The target is the retrovirus-related Pol polyprotein from type-1 retrotransposable element R1 of Aphidinae, possibly just one domain of it.

Target sequence: MLSAIKRARVRVRLDAPGNVRKQKRIISIAAWQARWDRSDRGRWTHRLLPDVGRWLTKPPLTLTFRLTQMLSEHGCYRSYLERFNRADDSYCVYCPDPDDTVEHTVFICPRWLDDRARMTKIMRRSPNVGDVEEILCGPLPHALPEDAEARRRISKQAETNRLEFIRMVETILSTKEKDEHEDEALQRAQGNVRTARL

Starting antibody Fv, with each chain numbered sequentially: VH: QVQLQQSGAELARPGASVKLSCKATGYTFTDRITQWVKQRPGQGMEWIGAIWEDRDKSRYTQKFKGKATLTADKSSSTAFMQLRSLASEDSAVYYCARNTSENPYVLFHYWGQGTTLTVSS VL: QAVVTQESALTTSPGETVTLTCRSSTGIVRRRYPYNWVQEKPDHLFTGLIGGRGERAPGVPARFSGSLIGDKAALTITGAQTEDEAIYFCALWIMGEVVFGGGTKLTVL

The two are predicted to dock like this:
């Protein structure tokens, strides 16, 4: 799980500095799962992807920059920026919500309602945090029907869901960053600067 | 049916503090956001800030940071605004306003009747 | 420090359609930020009319509608009535704060 994100953007913190493969140990999936469940780090990622084995055995998935940001809780969320002293508060700039988290941005904020619309249509309901594991990892092999044509239909639908979810996340997060840069430029022109402390 | 009843007029001296109240009746429990607004003749309306009562969070404009403190008592359904270090420019009518539970993004659906604050030496 | 600008006054007649506008000095009034319209009638009687992305508040007559026209928020009254004579404030949620316009006095003659 973290190792896949690490290949895209995020390092596994259990490894020696600078080289993930340098001090490899064979970690049983069970031992890794136990550490993942007990850790006080990566709790947002654990909500999305609680099952290490499912993540490791999923079909190939291309991690985009924005998908990695969403999975790791990095980016232009005011709750994240405030936590690292890069913003003065955690409030959403688009709606009256005091907690602009990655969850708020991707799944809740009404600013992005139109960007979620295709995913909502495909799923016949709004996506939420609990859907992410199924969307990214696909159906469990033992949950697939025995009929080959039924399996193909389910696998094709899962691929469609995954691709649309990735496109949705890409659009939301890239647009949010563009909005933030534009807002900073406007504030700078007015003599107000939204800067990280430090 | 929803009504916001504000506390009565206040007369205060420079340097004092005052605490204004806004009691809400006739609504169901949801995410409650109480807005506070200052109005002076010829000055228009100024947003002071808001309190998210169910999340115990408040937000202020820069002008009112350190001047205003927003609190709430959920058991009495009453929001409060304390103004400190009063000066003549604090003389105004102060309103509370609330969102509707049906559409929380209609921020100013319900309004209180206003509280007149007069600061004189 | 955005400044929100509205017409100071407008005059219309019963049955006519009138549109009030609201703009930000920063040009930030766009589809991505919510806007609100508030009516003030005599004796400081305030009522919220429009909010969010142009949704009417419950109980507001259908003749009131909110929209975006270019970089402006707009309140349109279709078939104005004499009781619509009031002051109308625009309120914009700009980067996490509310900014009010100066208000438009609507006269219905």
């Amino acid at each position: 799980m973290l190792s896949a994100i690490k290949r895209a953007r995020v390092r596994v913190r259990l490894d020696a500095p600078g080289n993930v493969r340098k001090q490899k140990r064979i970690i049983s999936i069970a031992a890794w799962q136990a550490r993942w469940d007990r850790s006080d780090r990566g709790r947002w990622t654990h909500r999305l992807l609680p099952d290490v084995g499912r993540w490791l055995t999923k079909p190939p998935l291309t991690l985009t920059f924005r998908l990695t940001q969403m999975l790791s809780e990095h980016g232009c969320y005011r709750s994240y920026l405030e936590r690292f002293n890069r913003a003065d508060d955690s409030y959403c700039v688009y709606c009256p919500d005091p907690d602009d988290t990655v969850e708020h941005t991707v799944f809740i904020c009404p600013r992005w309602l139109d960007d979620r619309a295709r995913m909502t249509k495909i799923m016949r309901r709004s996506p939420n945090v609990g859907d992410v594991e199924e969307i990214l990892c696909g159906p469990l092999p033992h949950a697939l029907p025995e009929d080959a044509e039924a399996r193909r239909r389910i696998s094709k639908q899962a691929e469609t869901n995954r691709l649309e979810f990735i496109r949705m996340v890409e659009t939301i997060l890239s647009t949010k960053e563009k909005d933030e840069h534009e807002d900073e430029a406007l504030q700078r022109a007015q003599g107000n600067v939204r800067t990280a402390r430090l | 049916q929803v009504q916001l009843q504000q506390s009565g007029a206040e007369l205060a001296r420079p340097g004092a503090s005052v605490k204004l109240s806004c009691k809400a009746t006739g609504y169901t429990f949801t995410d409650r956001i109480t807005q506070w607004v200052k109005q002076r003749p010829g000055q228009g309306m100024e947003w002071i800030g808001a309190i998210w009562e169910d999340r115990d969070k408040s937000r202020y404009t820069q002008k009112f940071k350190g001047k205003a403190t927003l609190t709430a008592d959920k058991s009495s359904s009453t929001a409060f605004m304390q103004l400190r270090s009063l000066a003549s420019e604090d003389s105004a009518v102060y309103y509370c306003a609330r969102n509707t539970s049906e559409n929380p993004y209609v921020l100013f659906h319900y309004w209180g009747q206003g509280t007149t604050l007069t600061v004189s030496s | 420090q955005a400044v929100v600008t509205q017409e100071s006054a407008l005059t219309t007649s019963p049955g006519e359609t009138v549109t009030l506008t609201c703009r930000s000095s920063t040009g930030i009034v766009r589809r991505r930020y919510p806007y609100n319209w508030v009516q003030e009638k005599p004796d400081h009687l305030f009522t919220g009319l429009i909010g969010g992305r142009g949704e009417r508040a419950p109980g507001v007559p259908a003749r009131f509608s909110g929209s975006l026209i270019g970089d402006k928020a707009a309140l349109t009254i279709t078939g104005a009535q004499t009781e619509d004579e009031a002051i109308y404030f625009c309120a914009l949620w700009i980067m996490g704060e509310v900014v009010f316009g100066g208000g438009t006095k609507l006269t219905v003659l």

Every structure and binding outcome here came from prediction, and none was measured.

The first round made the light-chain edit Pro34Leu in CDR-L1, which was predicted to be beneficial. The proline had rested against target Tyr94, whereas the leucine lay against target Cys95 and Pro110. A longer nonpolar side chain probably bridged these two target loops better. Leu34 was carried forward.

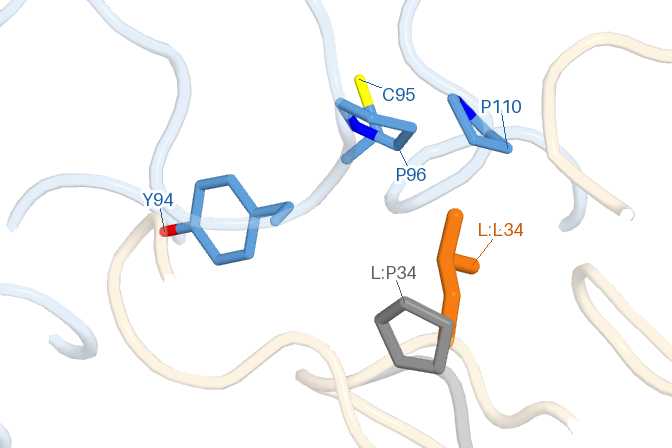
Light-chain Pro34Leu is shown near target Tyr94, Cys95, Pro96 and Pro110, with the old side chain gray, the new one orange and the target's residues blue. Only one of the repeated predictions is pictured each time, with dashes for its possible hydrogen bonds; the discussion ignores those that don't recur across predictions.

The second round combined heavy-chain Trp52Leu and Pro104Tyr with light-chain Leu34Met, and was computed to be unfavorable. Trp52, in CDR-H2, had covered target Tyr91, Pro96 and Pro98 and hydrogen-bonded to the Pro96 backbone. Leucine, smaller and without a side-chain donor, kept only Pro98. Met34 merely grazed the target, although Tyr104 gained a hydrogen bond to target Asp97 and contact with Ile108 and Pro110. The binder also shifted, costing neighboring CDR-H2 contacts. Losing the tryptophan was a plausible cause, but it was not tested alone.

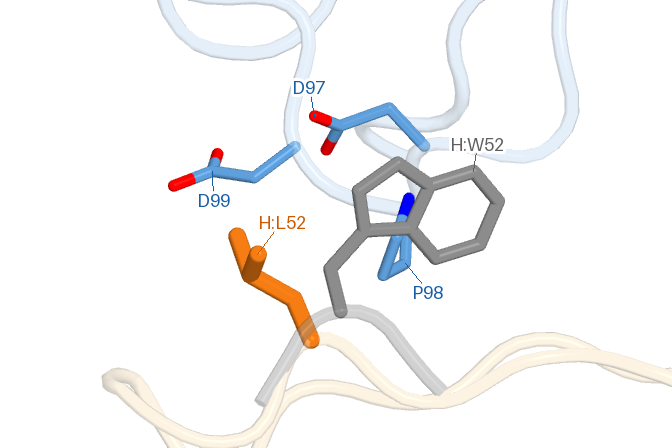
Heavy-chain Trp52Leu is shown near target Asp97, Pro98 and Asp99, with the old binder laid onto the new pose.

Next came light-chain Thr26Ala, Tyr33Asp and Arg53Pro, together predicted to be deleterious. In the best design so far, Thr26 only brushed the target and Tyr33 made no steady contact, and neither replacement engaged it. Arg53, in CDR-L2, had lain against target Pro110 and Leu113 and formed a salt bridge with Asp114, while proline retained only Leu113. The pose moved, and heavy-chain Trp52 lost its contact with target Tyr91 and its hydrogen bond to Pro96. The cost may therefore have arisen partly far from the edited sites.

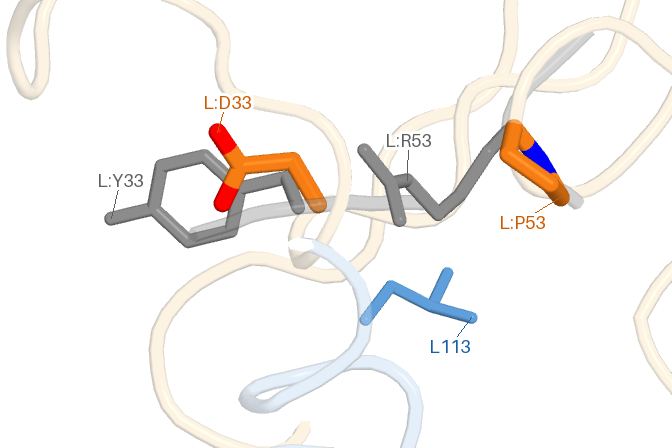
Light-chain Arg53Pro and Tyr33Asp are shown with target Leu113, the old binder laid onto the new pose.

Light-chain Arg32Lys, in the fourth round, was predicted to be neutral and was not kept. Arginine and lysine alike made only glancing contact with target Arg111. The edit preserved the positive charge and left the contact much as it was.

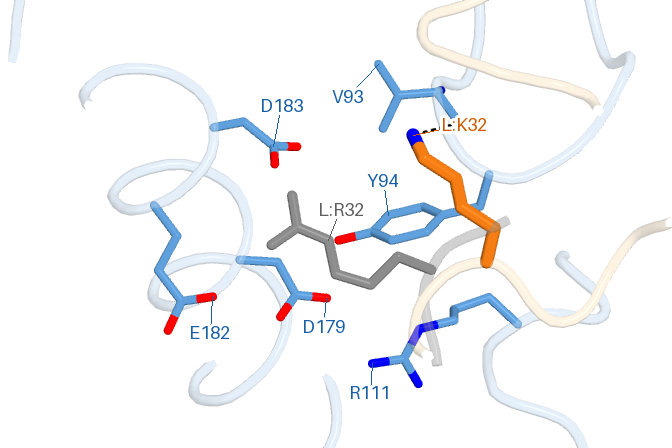
Light-chain Arg32Lys is shown with target residues including Tyr94, Arg111, Asp179, Glu182 and Asp183.

The fifth round tried light-chain Met95Tyr in CDR-L3, and the prediction was again neutral. Both side chains lay against Asp183 on a target helix. Tyrosine added a hydrogen bond to that aspartate, but the backbone hydrogen bond between position 95 and target Val93 disappeared. The gain and loss may have cancelled, and methionine stayed.

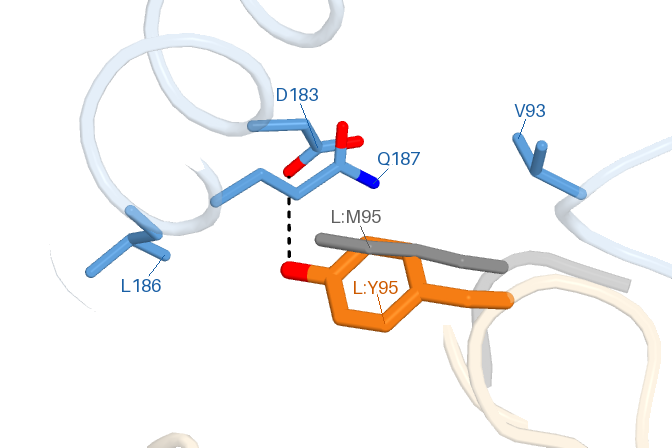
Light-chain Met95Tyr is shown near target Val93, Asp183, Leu186 and Gln187.

In the sixth round, heavy-chain Arg55Asn, Lys57Ile and Ser58Trp were computed to be strongly unfavorable. Arg55 had formed salt bridges with target Asp97 and Asp99, Lys57 had paired with Asp99, and both had leaned on Pro98. The backbone of Ser58 had hydrogen-bonded to target Tyr91. The variant could not be placed reliably on the target, so its contacts were unknown. Removing both positive charges facing an acidic loop was a likely cause, though the bulky tryptophan could also have contributed.

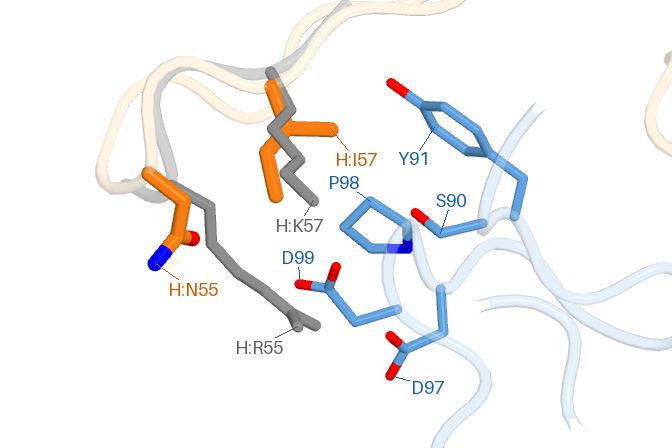
Heavy-chain Arg55Asn and Lys57Ile are shown near target Asp97, Pro98 and Asp99, with the variant laid onto the earlier design's pose.

The seventh round made light-chain Arg53Tyr, with a neutral predicted effect. Tyrosine stayed against target Pro110 but gave up Leu113 and the salt bridge to Asp114. That salt bridge thus appeared dispensable, perhaps because exposed charges are already well satisfied by water. Its loss alone was therefore unlikely to explain the third round. Arg53 remained.

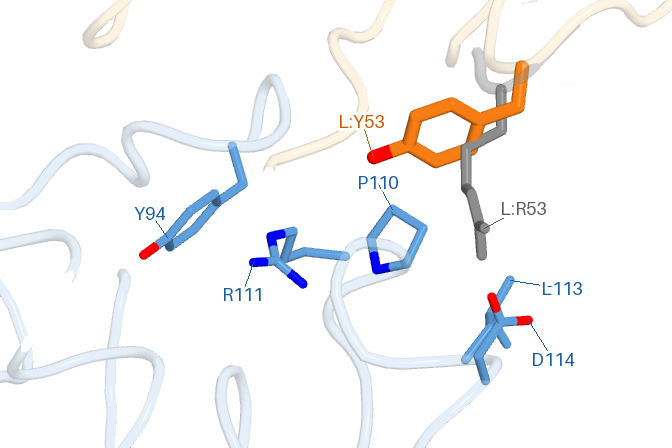
Light-chain Arg53Tyr is shown with target residues including Pro110, Leu113 and Asp114.

Heavy-chain Arg59Asn followed and was predicted to be neutral. Arginine had paired with target Asp89 and rested on Tyr91. Asparagine kept the Tyr91 contact and hydrogen-bonded to target Arg194 instead. With both an acidic and a basic target residue in reach, this CDR-H2 position could apparently trade one polar partner for another. The edit was not adopted.

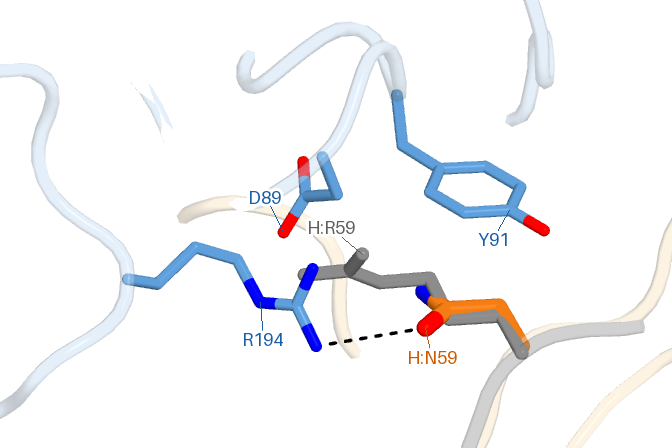
Heavy-chain Arg59Asn is shown near target Asp89, Tyr91 and Arg194.

The ninth round, light-chain Arg31Lys, was also neutral in the prediction. The backbone of Arg31 had hydrogen-bonded to target Arg111, whereas Lys31 had no lasting contact. That bond seemed to contribute little, and the best design so far still carried only Pro34Leu.

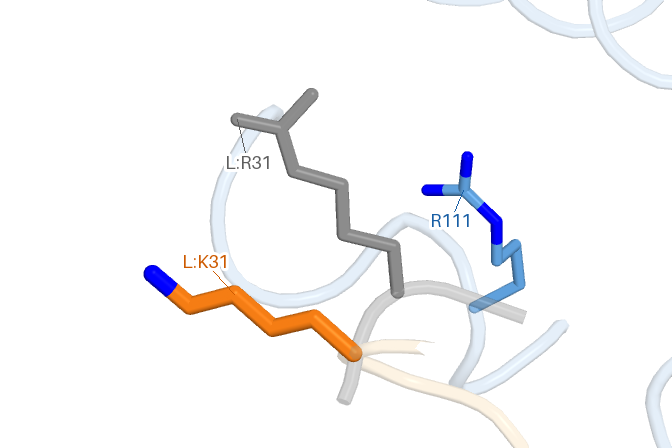
Light-chain Arg31Lys is shown beside target Arg111.

The tenth round joined heavy-chain Arg59Asp with light-chain Arg32Tyr and Trp93Phe, a set computed to be favorable. Asp59 kept the contact with target Tyr91 and exchanged the salt bridge to Asp89 for one to Arg194. Tyr32 settled against target Arg111, where an aromatic ring can suit a positive group better than another arginine does. In CDR-L3, Phe93 gave up the tryptophan's hydrogen bonds to the backbone of target Cys92 and Cys95, but kept contact with Tyr94, Cys95 and Pro96 and added Val93.

Elsewhere, heavy-chain Gln62 reached target Val193, and the backbone of light-chain Gly96 hydrogen-bonded to target Arg194. Closer engagement of this target segment may have helped, but no single edit could be credited. All three were carried forward.

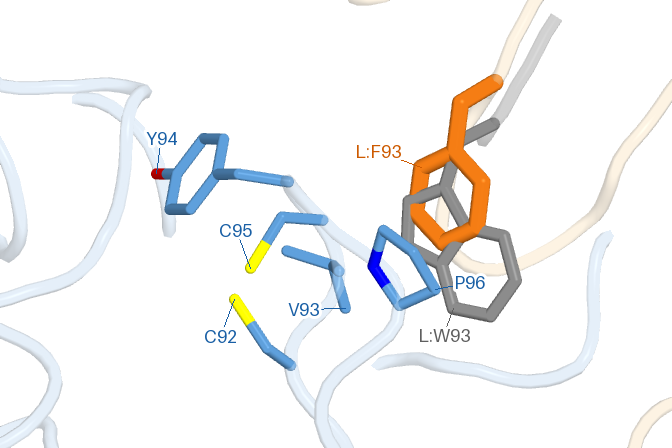
Light-chain Trp93Phe is shown against target Cys92, Val93, Tyr94, Cys95 and Pro96.

Light-chain Gly96Glu, in the eleventh round, was predicted to be deleterious. The glycine backbone had hydrogen-bonded to the backbone of target Val93 and to Arg194. Glutamate replaced these bonds with salt bridges to target Arg78 and Arg194, but came close to the like-charged Asp89. Heavy-chain Asp59 lost its own pairing with target Arg194, heavy-chain Gln62 left Val193, and light-chain Phe93 left Val93. The new side chain probably competed for the arginine and crowded a close backbone fit.

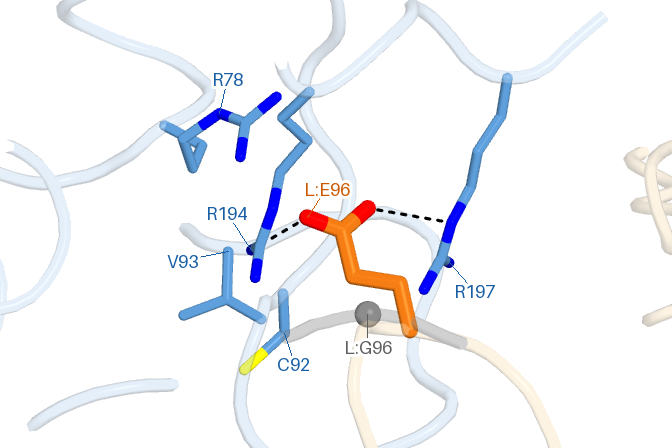
Light-chain Gly96Glu is shown with target residues including Arg78, Val93 and Arg194.

The twelfth round combined heavy-chain Leu107Glu with light-chain Phe93Leu and Met95Ile, and was computed to be highly unfavorable. Leu107, in CDR-H3, had sat on target Pro96, Phe93 had spanned target Val93 through Pro96, and Met95 had touched target Asp183, Gln187 and Asn192. No dependable binding pose emerged. Placing a charge against a nonpolar proline while removing a broad aromatic face could have undermined the center of the interface, although the edits were not separated.

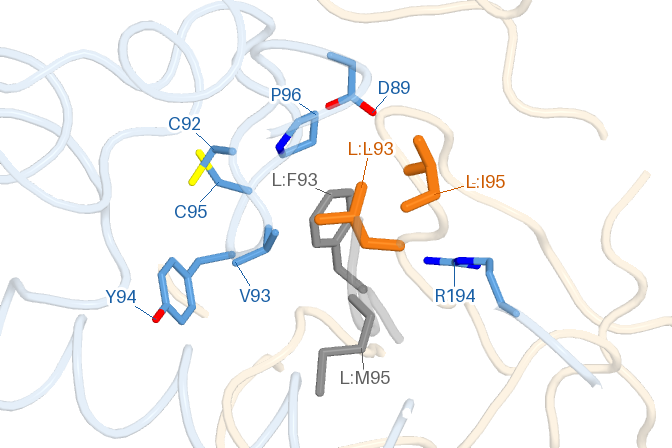
Light-chain Phe93Leu and Met95Ile are shown with target residues including Val93, Tyr94, Cys95, Pro96 and Arg194.

For heavy-chain Ser58Leu with light-chain Leu34Trp and Arg53Phe, the thirteenth round, the prediction was strongly deleterious. Position 58 lost its backbone hydrogen bond to target Tyr91. Trp34 touched target Cys95 and Pro96 but no longer Pro110, while Phe53 kept only contact with Pro110. Heavy-chain Tyr105 came away from target Pro96, and light-chain Tyr32 and Met95 lost Arg111 and Asp183, though other CDR-L1 residues picked those up. Since tyrosine had been tolerated at position 53 in an earlier design, added bulk at 34 or 58 was the likelier, though unproven, cause.

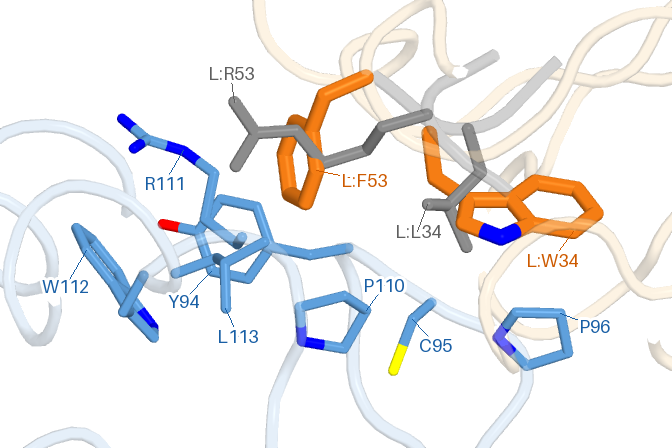
Light-chain Leu34Trp and Arg53Phe are shown with target residues including Cys95, Pro96, Pro110 and Leu113.

The fourteenth round made heavy-chain Ile33Ser and Arg55Leu along with light-chain Phe93Pro. The result was computed to be very unfavorable, and the variant's position on the target was too uncertain to interpret. Ile33 had only skimmed target Pro96, so the other edits were more suspect. Leucine could not replace the salt bridges of Arg55, and proline offered no aromatic face for target Val93 through Pro96.

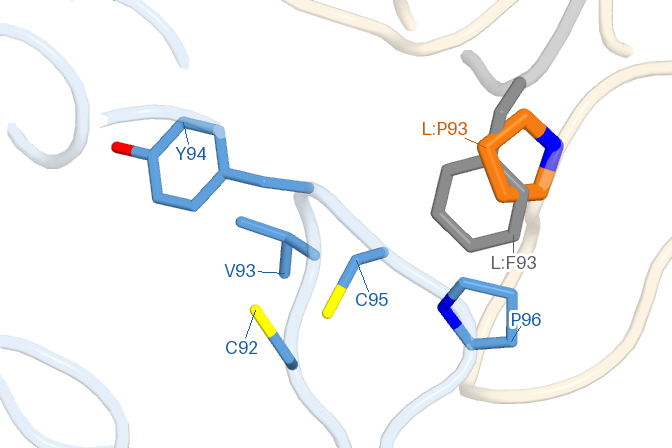
Light-chain Phe93Pro is shown beside target Cys92, Val93, Tyr94, Cys95 and Pro96.

The fifteenth round tested heavy-chain Arg55Thr alone, and it was predicted to be deleterious. Short and uncharged, threonine lost the salt bridges to target Asp97 and Asp99 and the contact with Pro98. Light-chain Tyr32 also left target Arg111, while light-chain Arg31 gained a salt bridge to target Asp183. This single edit supported the inference that losing Arg55 had contributed in the sixth and fourteenth rounds.

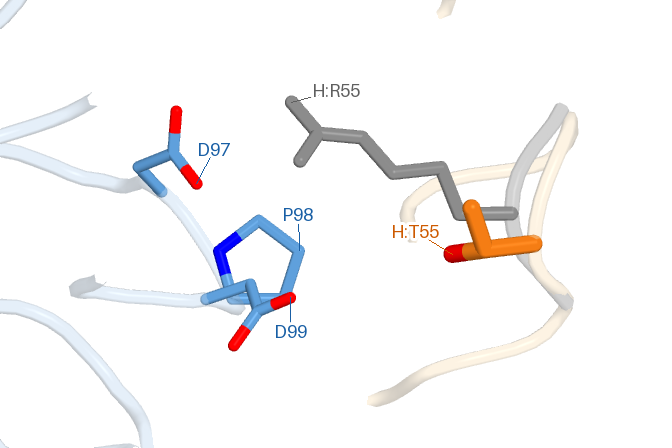
Heavy-chain Arg55Thr is shown near target Asp97, Pro98 and Asp99.

The best design overall came from the tenth round, with heavy-chain Arg59Asp and light-chain Arg32Tyr, Pro34Leu and Trp93Phe. It was predicted to bind far better than the starting design, although confidence in its modelled interface was only moderate.

Final sequence: VH: QVQLQQSGAELARPGASVKLSCKATGYTFTDRITQWVKQRPGQGMEWIGAIWEDRDKSDYTQKFKGKATLTADKSSSTAFMQLRSLASEDSAVYYCARNTSENPYVLFHYWGQGTTLTVSS VL: QAVVTQESALTTSPGETVTLTCRSSTGIVRRYYLYNWVQEKPDHLFTGLIGGRGERAPGVPARFSGSLIGDKAALTITGAQTEDEAIYFCALFIMGEVVFGGGTKLTVL

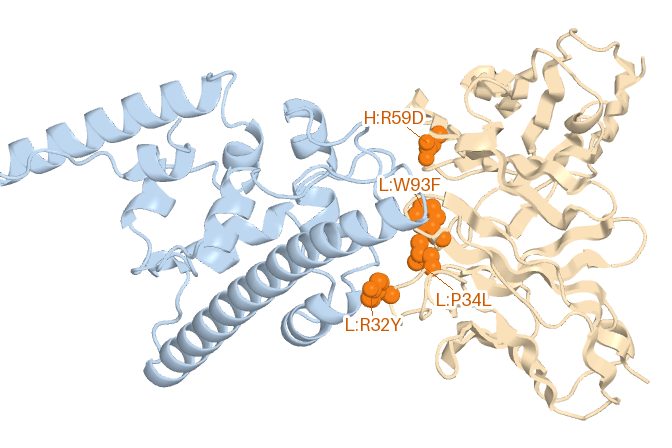
The whole final complex is shown with the target pale blue, the binder pale orange and the side chains that differ from the start as orange spheres.

The predictions favored a binder that covered the target loop from Tyr91 to Asp99. Its largely nonpolar stretch was met by aromatic rings at heavy-chain 52 and 105 and light-chain 93, and by leucines at heavy-chain 107 and light-chain 34, the latter also reaching target Pro110. Its acidic end suited long, positive side chains, most clearly heavy-chain Arg55, accompanied by Lys57. Glycine was favored over glutamate at light-chain 96, and the best combination set heavy-chain Asp59 against target Arg194 and light-chain Tyr32 against target Arg111.

Light-chain 31, 53 and 95 and heavy-chain 59 each tolerated a substitution, so not every polar contact needed preserving. The predictions argued against removing the charge at heavy-chain 55 or adding an acid at light-chain 96. On the weaker evidence of combined edits, they also disfavored giving up the central aromatic rings, placing a charge against target Pro96, or adding bulk at heavy-chain 58 and light-chain 34.